Side-chain swaps in a minibinder against an RpiB/LacA/LacB family sugar-phosphate isomerase

The starting design was a 75-residue, three-helix minibinder that sat with its first two helices and the loop between them against an RpiB/LacA/LacB family sugar-phosphate isomerase from Pseudomonadota.

Target sequence: MSIIALAADHRGFALKKELLDYVRQLGFMPLDLGTNTTGRVDSQDYAVAAAKALKDGKAEKAIIICGSGNGIAMAANRFPHVRAAVCAHVTAARRAREHNDANMLSLGADFLGIEVIKECVEAFLKTDFQGGRYADRVARLTALDPKKL

Starting design: DDDDDDDAIYYKSLAKNLQEMLNGPDPGGMSPEEFRKFLESLYKRVENDPVAPELEALKEEALALIRQLLEKYQQ

The two are predicted to dock like this:
């Protein structure tokens, strides 16, 4: 059984609560990293919480949610160990896993219907990374150094 | 302090999930043996995770719940 962190800002709060149940139904252990309020919060704080859970080995993957999915993903991707993918359909979620070893799925609560979201979540959690030459590409992504610009 | 806040959130969420598993139906898509191996691995990780002294009670609560689940799924 894999441990899946869930983190959202206030726009993603309701979706996160529903996805906690769905992730458990799929056979995973969900960990709710917040927010736990509907009041306005900063999505970057929840991206950091998810990134830390992955770095510390307390979760294997994360689902992160904001209004569009972009802000929380951009914040999470500031950390070299994070590979967050913003997905709007099941094919994107599957490819993020197969080719990019994405360890975070980012969802836009304002844009996506629940059925599309559940398809993305299931594909993300159940699709294996293909390895091989894709592992070399992921290693090169991880090795990017901002100082070499 | 910020690391302590993150640890508190983590262990509160972990304990809540473990309690729900103890009170609820078996996890979907996993055999009892697979789930027991997961619980054993989780126990070792939590046991070996250093936390601030004020968080030891939360950590011990999670460990106690894992032990109860291991008893529920023993052969």
């Amino acid at each position: 059984m894999s441990i899946i962190a869930l983190a959202a800002d206030h726009r993603g709060f309701a979706l996160k609560k529903e996805l906690l149940d769905y992730v458990r139904q799929l056979g995973f252990m969900p960990l709710d990293l917040g927010t736990n309020t509907t009041g306005r919060v900063d999505s970057q704080d929840y991206a950091v919480a998810a990134a830390k859970a992955l770095k510390d080995g307390k979760a294997e993957k994360a689902i992160i949610i904001c209004g569009s999915g972009n802000g929380i993903a951009m914040a999470a991707n500031r950390f070299p160990h994070v590979r967050a993918a913003v997905c709007a359909h099941v094919t994107a979620a599957r490819r993020a896993r197969e080719h990019n070893d994405a360890n975070m799925l980012s969802l836009g609560a304002d844009f996506l219907g629940i059925e599309v979201i559940k398809e993305c979540v299931e594909a993300f959690l159940k699709t294996d990374f293909q390895g091989g030459r894709y592992a070399d590409r992921v290693a090169r992504l991880t090795a990017l150094d901002p100082k070499k610009l | 302090d910020d690391d302590d806040d993150d640890d508190a959130i983590y262990y509160k969420s972990l304990a809540k999930n473990l309690q729900e598993m103890l009170n609820g139906p078996d996890p979907g898509g996993m055999s009892p043996e697979e789930f027991r191996k997961f619980l054993e691995s989780l126990y070792k990780r939590v046991e070996n995770d250093p936390v601030a002294p004020e968080l030891e009670a939360l950590k011990e609560e999670a460990l106690a719940l894992i032990r109860q689940l291991l008893e529920k799924y023993q052969q």

On binder helix 1, Asp7 and Glu20 formed salt bridges with target Lys58 and Arg24, respectively, and Tyr10 lay against target Leu31 and Lys58. The binder's Met21, Met30, Phe35 and Phe38 gathered around target Met1. However believable they look, all structures and binding effects here were computed, not measured. Each mutant was built on and compared with the best design so far, called the parent.

The first mutant combined Y10W, S13I and N17D, and computed binding went down. No reliable pose emerged. In the parent, Ser13 had hydrogen-bonded to the backbone of target Asp32, and Asn17 to target Arg24 and the Pro30 backbone. Isoleucine and aspartate side chains cannot donate such bonds, and tryptophan needs more room, so any of the swaps could have contributed.

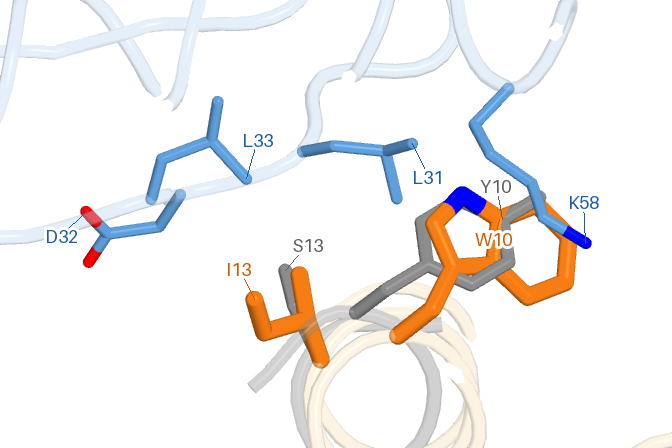
Y10W and S13I beside target Leu31, Asp32, Leu33 and Lys58, with old side chains gray, new ones orange and target residues blue. Only one of the repeated predictions is pictured each time, with dashes for its possible hydrogen bonds; only those that persist from model to model count as bonds in the text.

Y10F alone left computed binding about where it was, so the parent stayed. Phenylalanine rested on target Leu31 and Lys58 as tyrosine had, suggesting that the hydroxyl added little. Elsewhere, binder Met21 lost touch with target Met1.

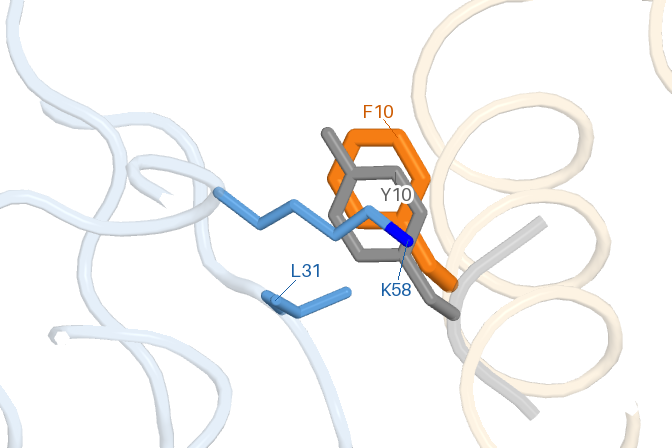
Y10F beside target Leu31 and Lys58.

R45F, on helix 2, outperformed the parent in silico and was kept. The arginine had made a salt bridge with target Glu60 and a hydrogen bond to the Gly57 backbone. The ring instead lay against target Gly57 and Lys58. An exposed glycine and a lysine's hydrocarbon stem can seat a flat ring, which may have been worth more than polar bonds competing with water.

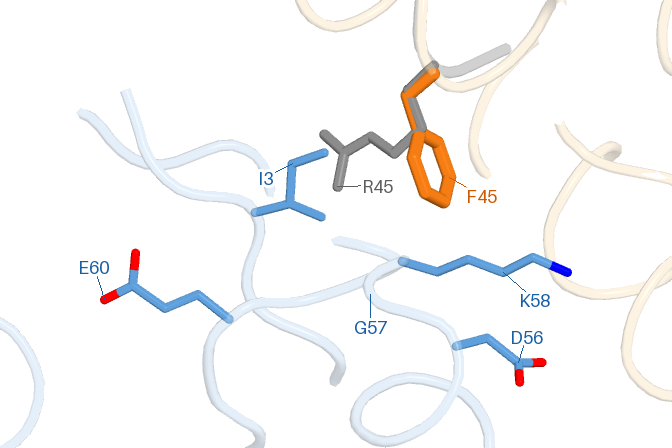
R45F with target Ile3, Asp56, Gly57, Lys58 and Glu60.

With Y10I, S13Q and F38W, computed binding went down sharply, and the binder could not be placed with confidence. The parent's Phe38 had nestled among target Met1, Ile3 and Met29, where tryptophan may have been too large. Losing the ring at binder position 10 or lengthening Ser13, both beside target Leu31, could also have mattered.

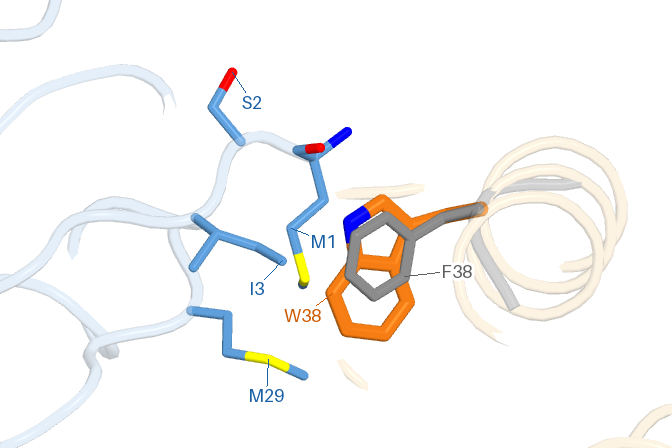
F38W laid onto the parent's pose, with target Met1, Ser2, Ile3 and Met29.

The mutant carrying N17W, G28N and F38L underperformed badly in silico. It gave no trustworthy pose. Gly28 had only grazed target Gly27, so the likelier costs were losing the Asn17 amide, which bonded to target Arg24 and Pro30, and losing the Phe38 ring from its hydrophobic patch.

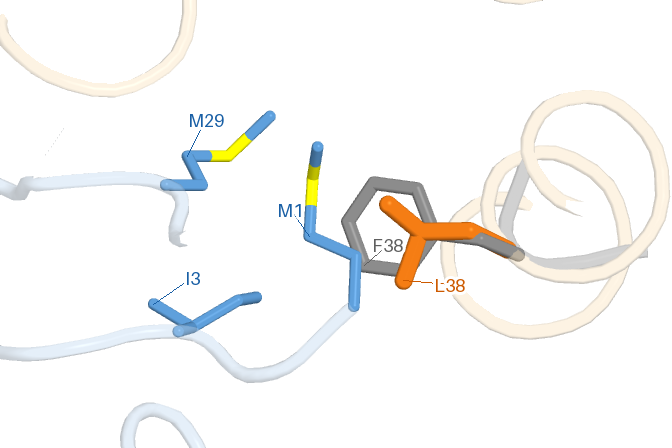
F38L laid onto the parent's pose, with target Met1, Ile3 and Met29.

G28R, M30N and A57G together sent computed binding up by a wide margin, and all were carried forward. In the binder's loop, Met30 had simply leaned on target Met1. Asn30 kept that contact and added hydrogen bonds to the backbones of target Met1 and Gly27. Arg28 only brushed target Gln25 and Gly27, and binder position 57, on helix 3, had no lasting contact before or after. An amide pairing with exposed backbone is the most plausible explanation, although no mutant isolated it. The gain came despite binder Leu14 leaving target Leu31 and binder Asp49 losing its salt bridge to target Lys58.

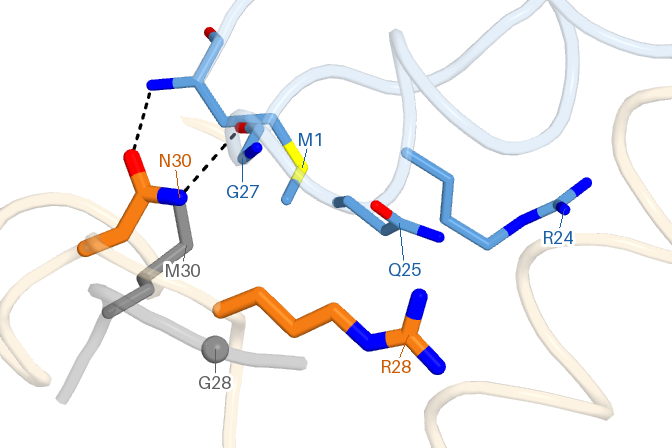
M30N and G28R near target Met1, Arg24, Gln25 and Gly27.

Y10F was tried again on this parent, and computed binding went up, so Phe10 stayed. The ring still touched target Leu31 and Lys58, and the differences lay elsewhere. Binder Asp6 gained a salt bridge to target Lys52, Arg28 settled against target Met1 and Gly27, and Asn17 lost its hydrogen bond to target Arg24. A small shift in seating may explain why a previously neutral swap helped in this background.

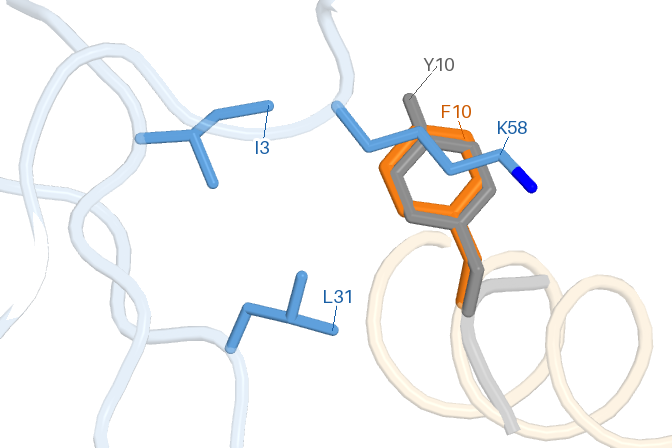
Y10F with target Ile3, Leu31 and Lys58.

E20L made no real difference in silico and was not kept. On helix 1, the salt bridge with target Arg24 gave way to leucine packing against the same residue, while binder Asn17 regained its bond to that arginine. Binder Arg28 drew away from target Met1 and Arg24, so gains and losses perhaps cancelled.

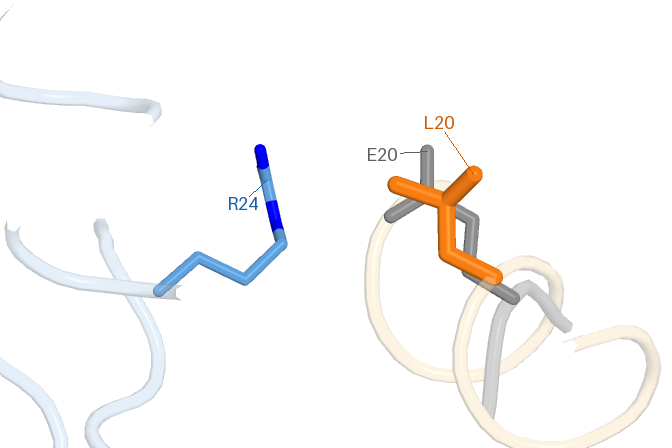
E20L beside target Arg24.

Computed binding went down with N17S. Serine preserved the hydrogen bond to the backbone of target Pro30 but lost asparagine's packing against target Met29, suggesting that reach mattered as well as polarity. Binder Ile9 and Ser13 gained contacts, but others disappeared, including the salt bridge from Asp6 to target Lys52.

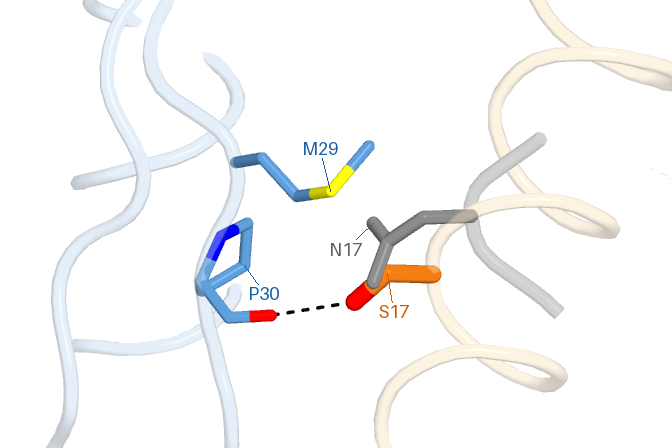
N17S beside target Met29 and Pro30.

Next came E20F, F38H and F45Q, which underperformed heavily in silico and yielded no dependable pose. Glu20 had paired with target Arg24, Phe38 had covered the patch around target Ile3 and Met29, and Phe45 had lain on target Gly57 and Lys58. Making both ring positions more polar probably weakened the packing of helix 2, though the swaps were not separated.

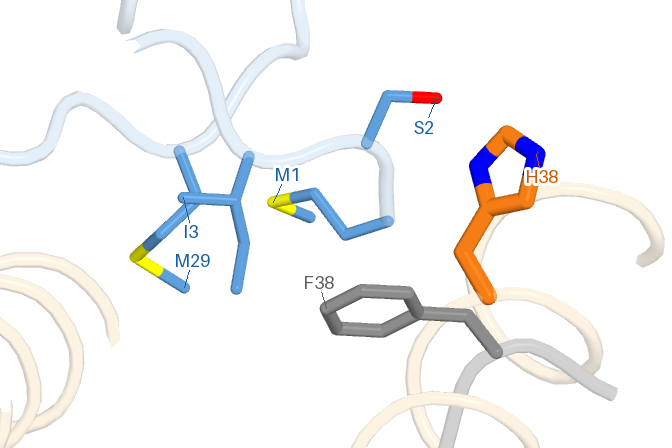
F38H laid onto the parent's pose, with target Met1, Ser2, Ile3 and Met29.

The combination of E20L, G24L and P32A outperformed the parent in silico and replaced it. Leu20 again traded the salt bridge for packing on target Arg24, Asn17 recovered its bond to that residue, and Arg28 now leaned on target Gln25. Binder positions 24, in the loop, and 32, on helix 2, had no persistent target contact before or after. Since E20L alone had been neutral, the other swaps presumably contributed, perhaps by reshaping the loop.

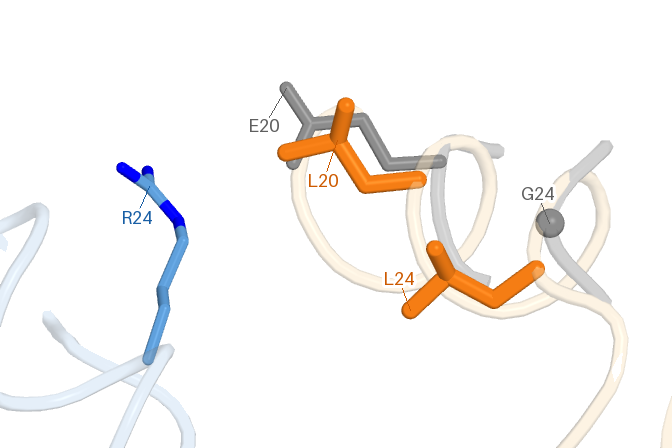
E20L and G24L, with target Arg24.

After D1S, Y11F and L18M, computed binding went far down. Binder positions 1 and 11 stayed off the interface, while Met18 pressed against target Met29, which leucine had only skimmed. However, Asn30 lost its bonds to the backbones of target Met1 and Gly27, and Arg28 left target Gln25. Extra packing on helix 1 may have come at the price of unseating the loop.

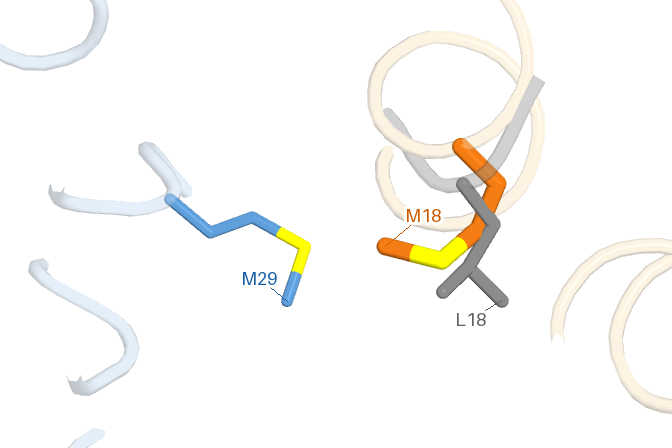
L18M beside target Met29.

A62V performed about like the parent in silico and was dropped. Neither side chain at this helix 3 position held any contact with the target.

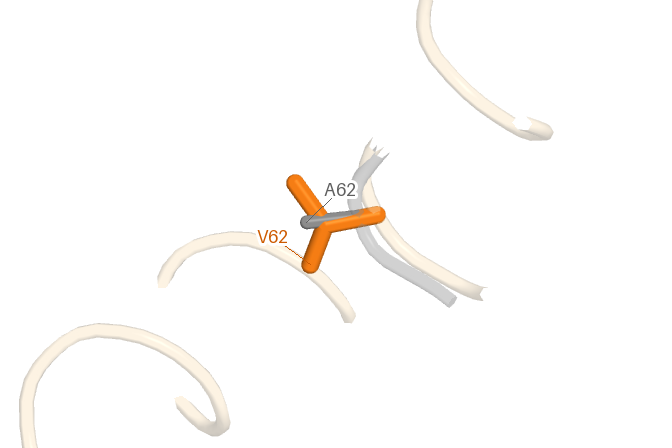
A62V, with no target residue near enough to draw.

D7T left computed binding essentially unchanged, and the parent was retained. Threonine gave up the salt bridge and hardly reached target Lys58, suggesting that this charge pair contributed little.

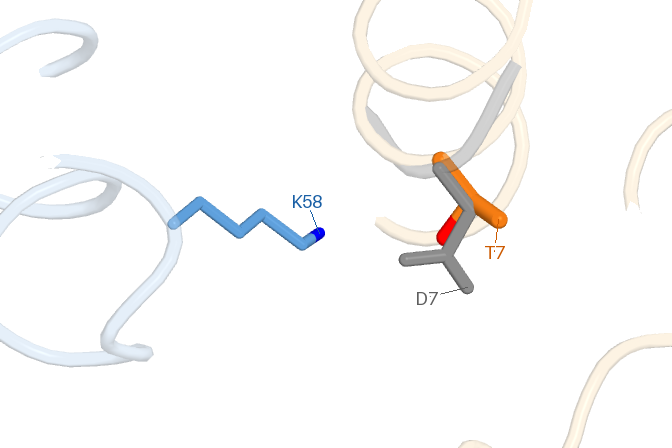
D7T near target Lys58.

The mutant with R36I, D49M and L70I underperformed in silico. None of these binder positions had steadily touched the target in the parent, and afterward Met49 merely grazed target Lys58. The contacts did not explain the drop.

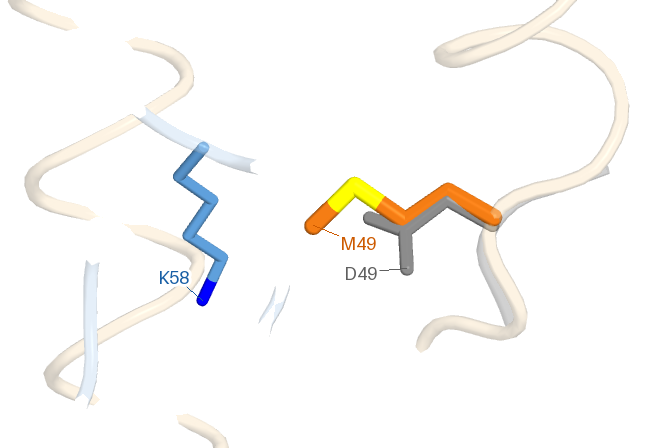
D49M near target Lys58.

D6S, D7L and F38L drove computed binding steeply down, leaving no credible pose. The swaps removed the acids that had paired with target Lys52 and Lys58, along with the ring on target Met1, Ser2, Ile3 and Met29. Because D7T had been tolerated, losing Phe38 or Asp6 seems a likelier cause than losing the charge of Asp7.

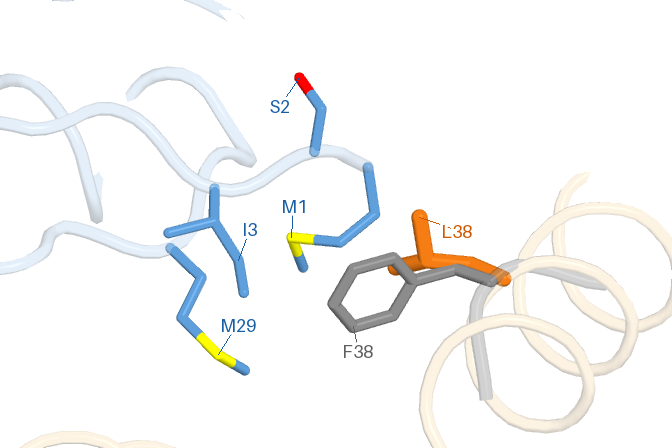
F38L laid onto the parent's pose, with target Met1, Ser2, Ile3 and Met29.

The best design overall carried Y10F, E20L, G24L, G28R, M30N, P32A, R45F and A57G. It far outperformed the starting design in silico, and its interface was predicted with confidence.

Final design: DDDDDDDAIFYKSLAKNLQLMLNLPDPRGNSAEEFRKFLESLYKFVENDPVAPELEGLKEEALALIRQLLEKYQQ

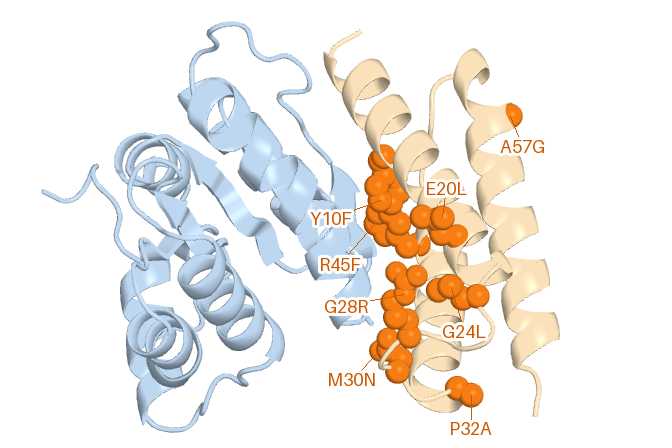
The whole final complex, with the target pale blue, the binder pale orange and side chains that differ from the start as orange spheres.

Against this target, the predictions favor phenylalanine at binder position 38 for the patch of target Met1, Ile3 and Met29, at 45 for target Gly57 and Lys58, and at 10 for target Leu31 and Lys58. Binder Met21 and Phe35 add hydrophobic cover for target Met1, though neither was varied. The predictions also favor amides that reach the target's backbone: Asn17 for target Pro30 and, probably, Asn30 for target Met1 and Gly27. Binder position 20 accepts glutamate or leucine beside target Arg24, and position 7 does not appear to need its charge.

The changes to avoid are shortening Asn17, disturbing the loop's bonds to the target backbone, and replacing Phe38. Every mutant lacking that phenylalanine lost a great deal of computed binding, although each carried other swaps too.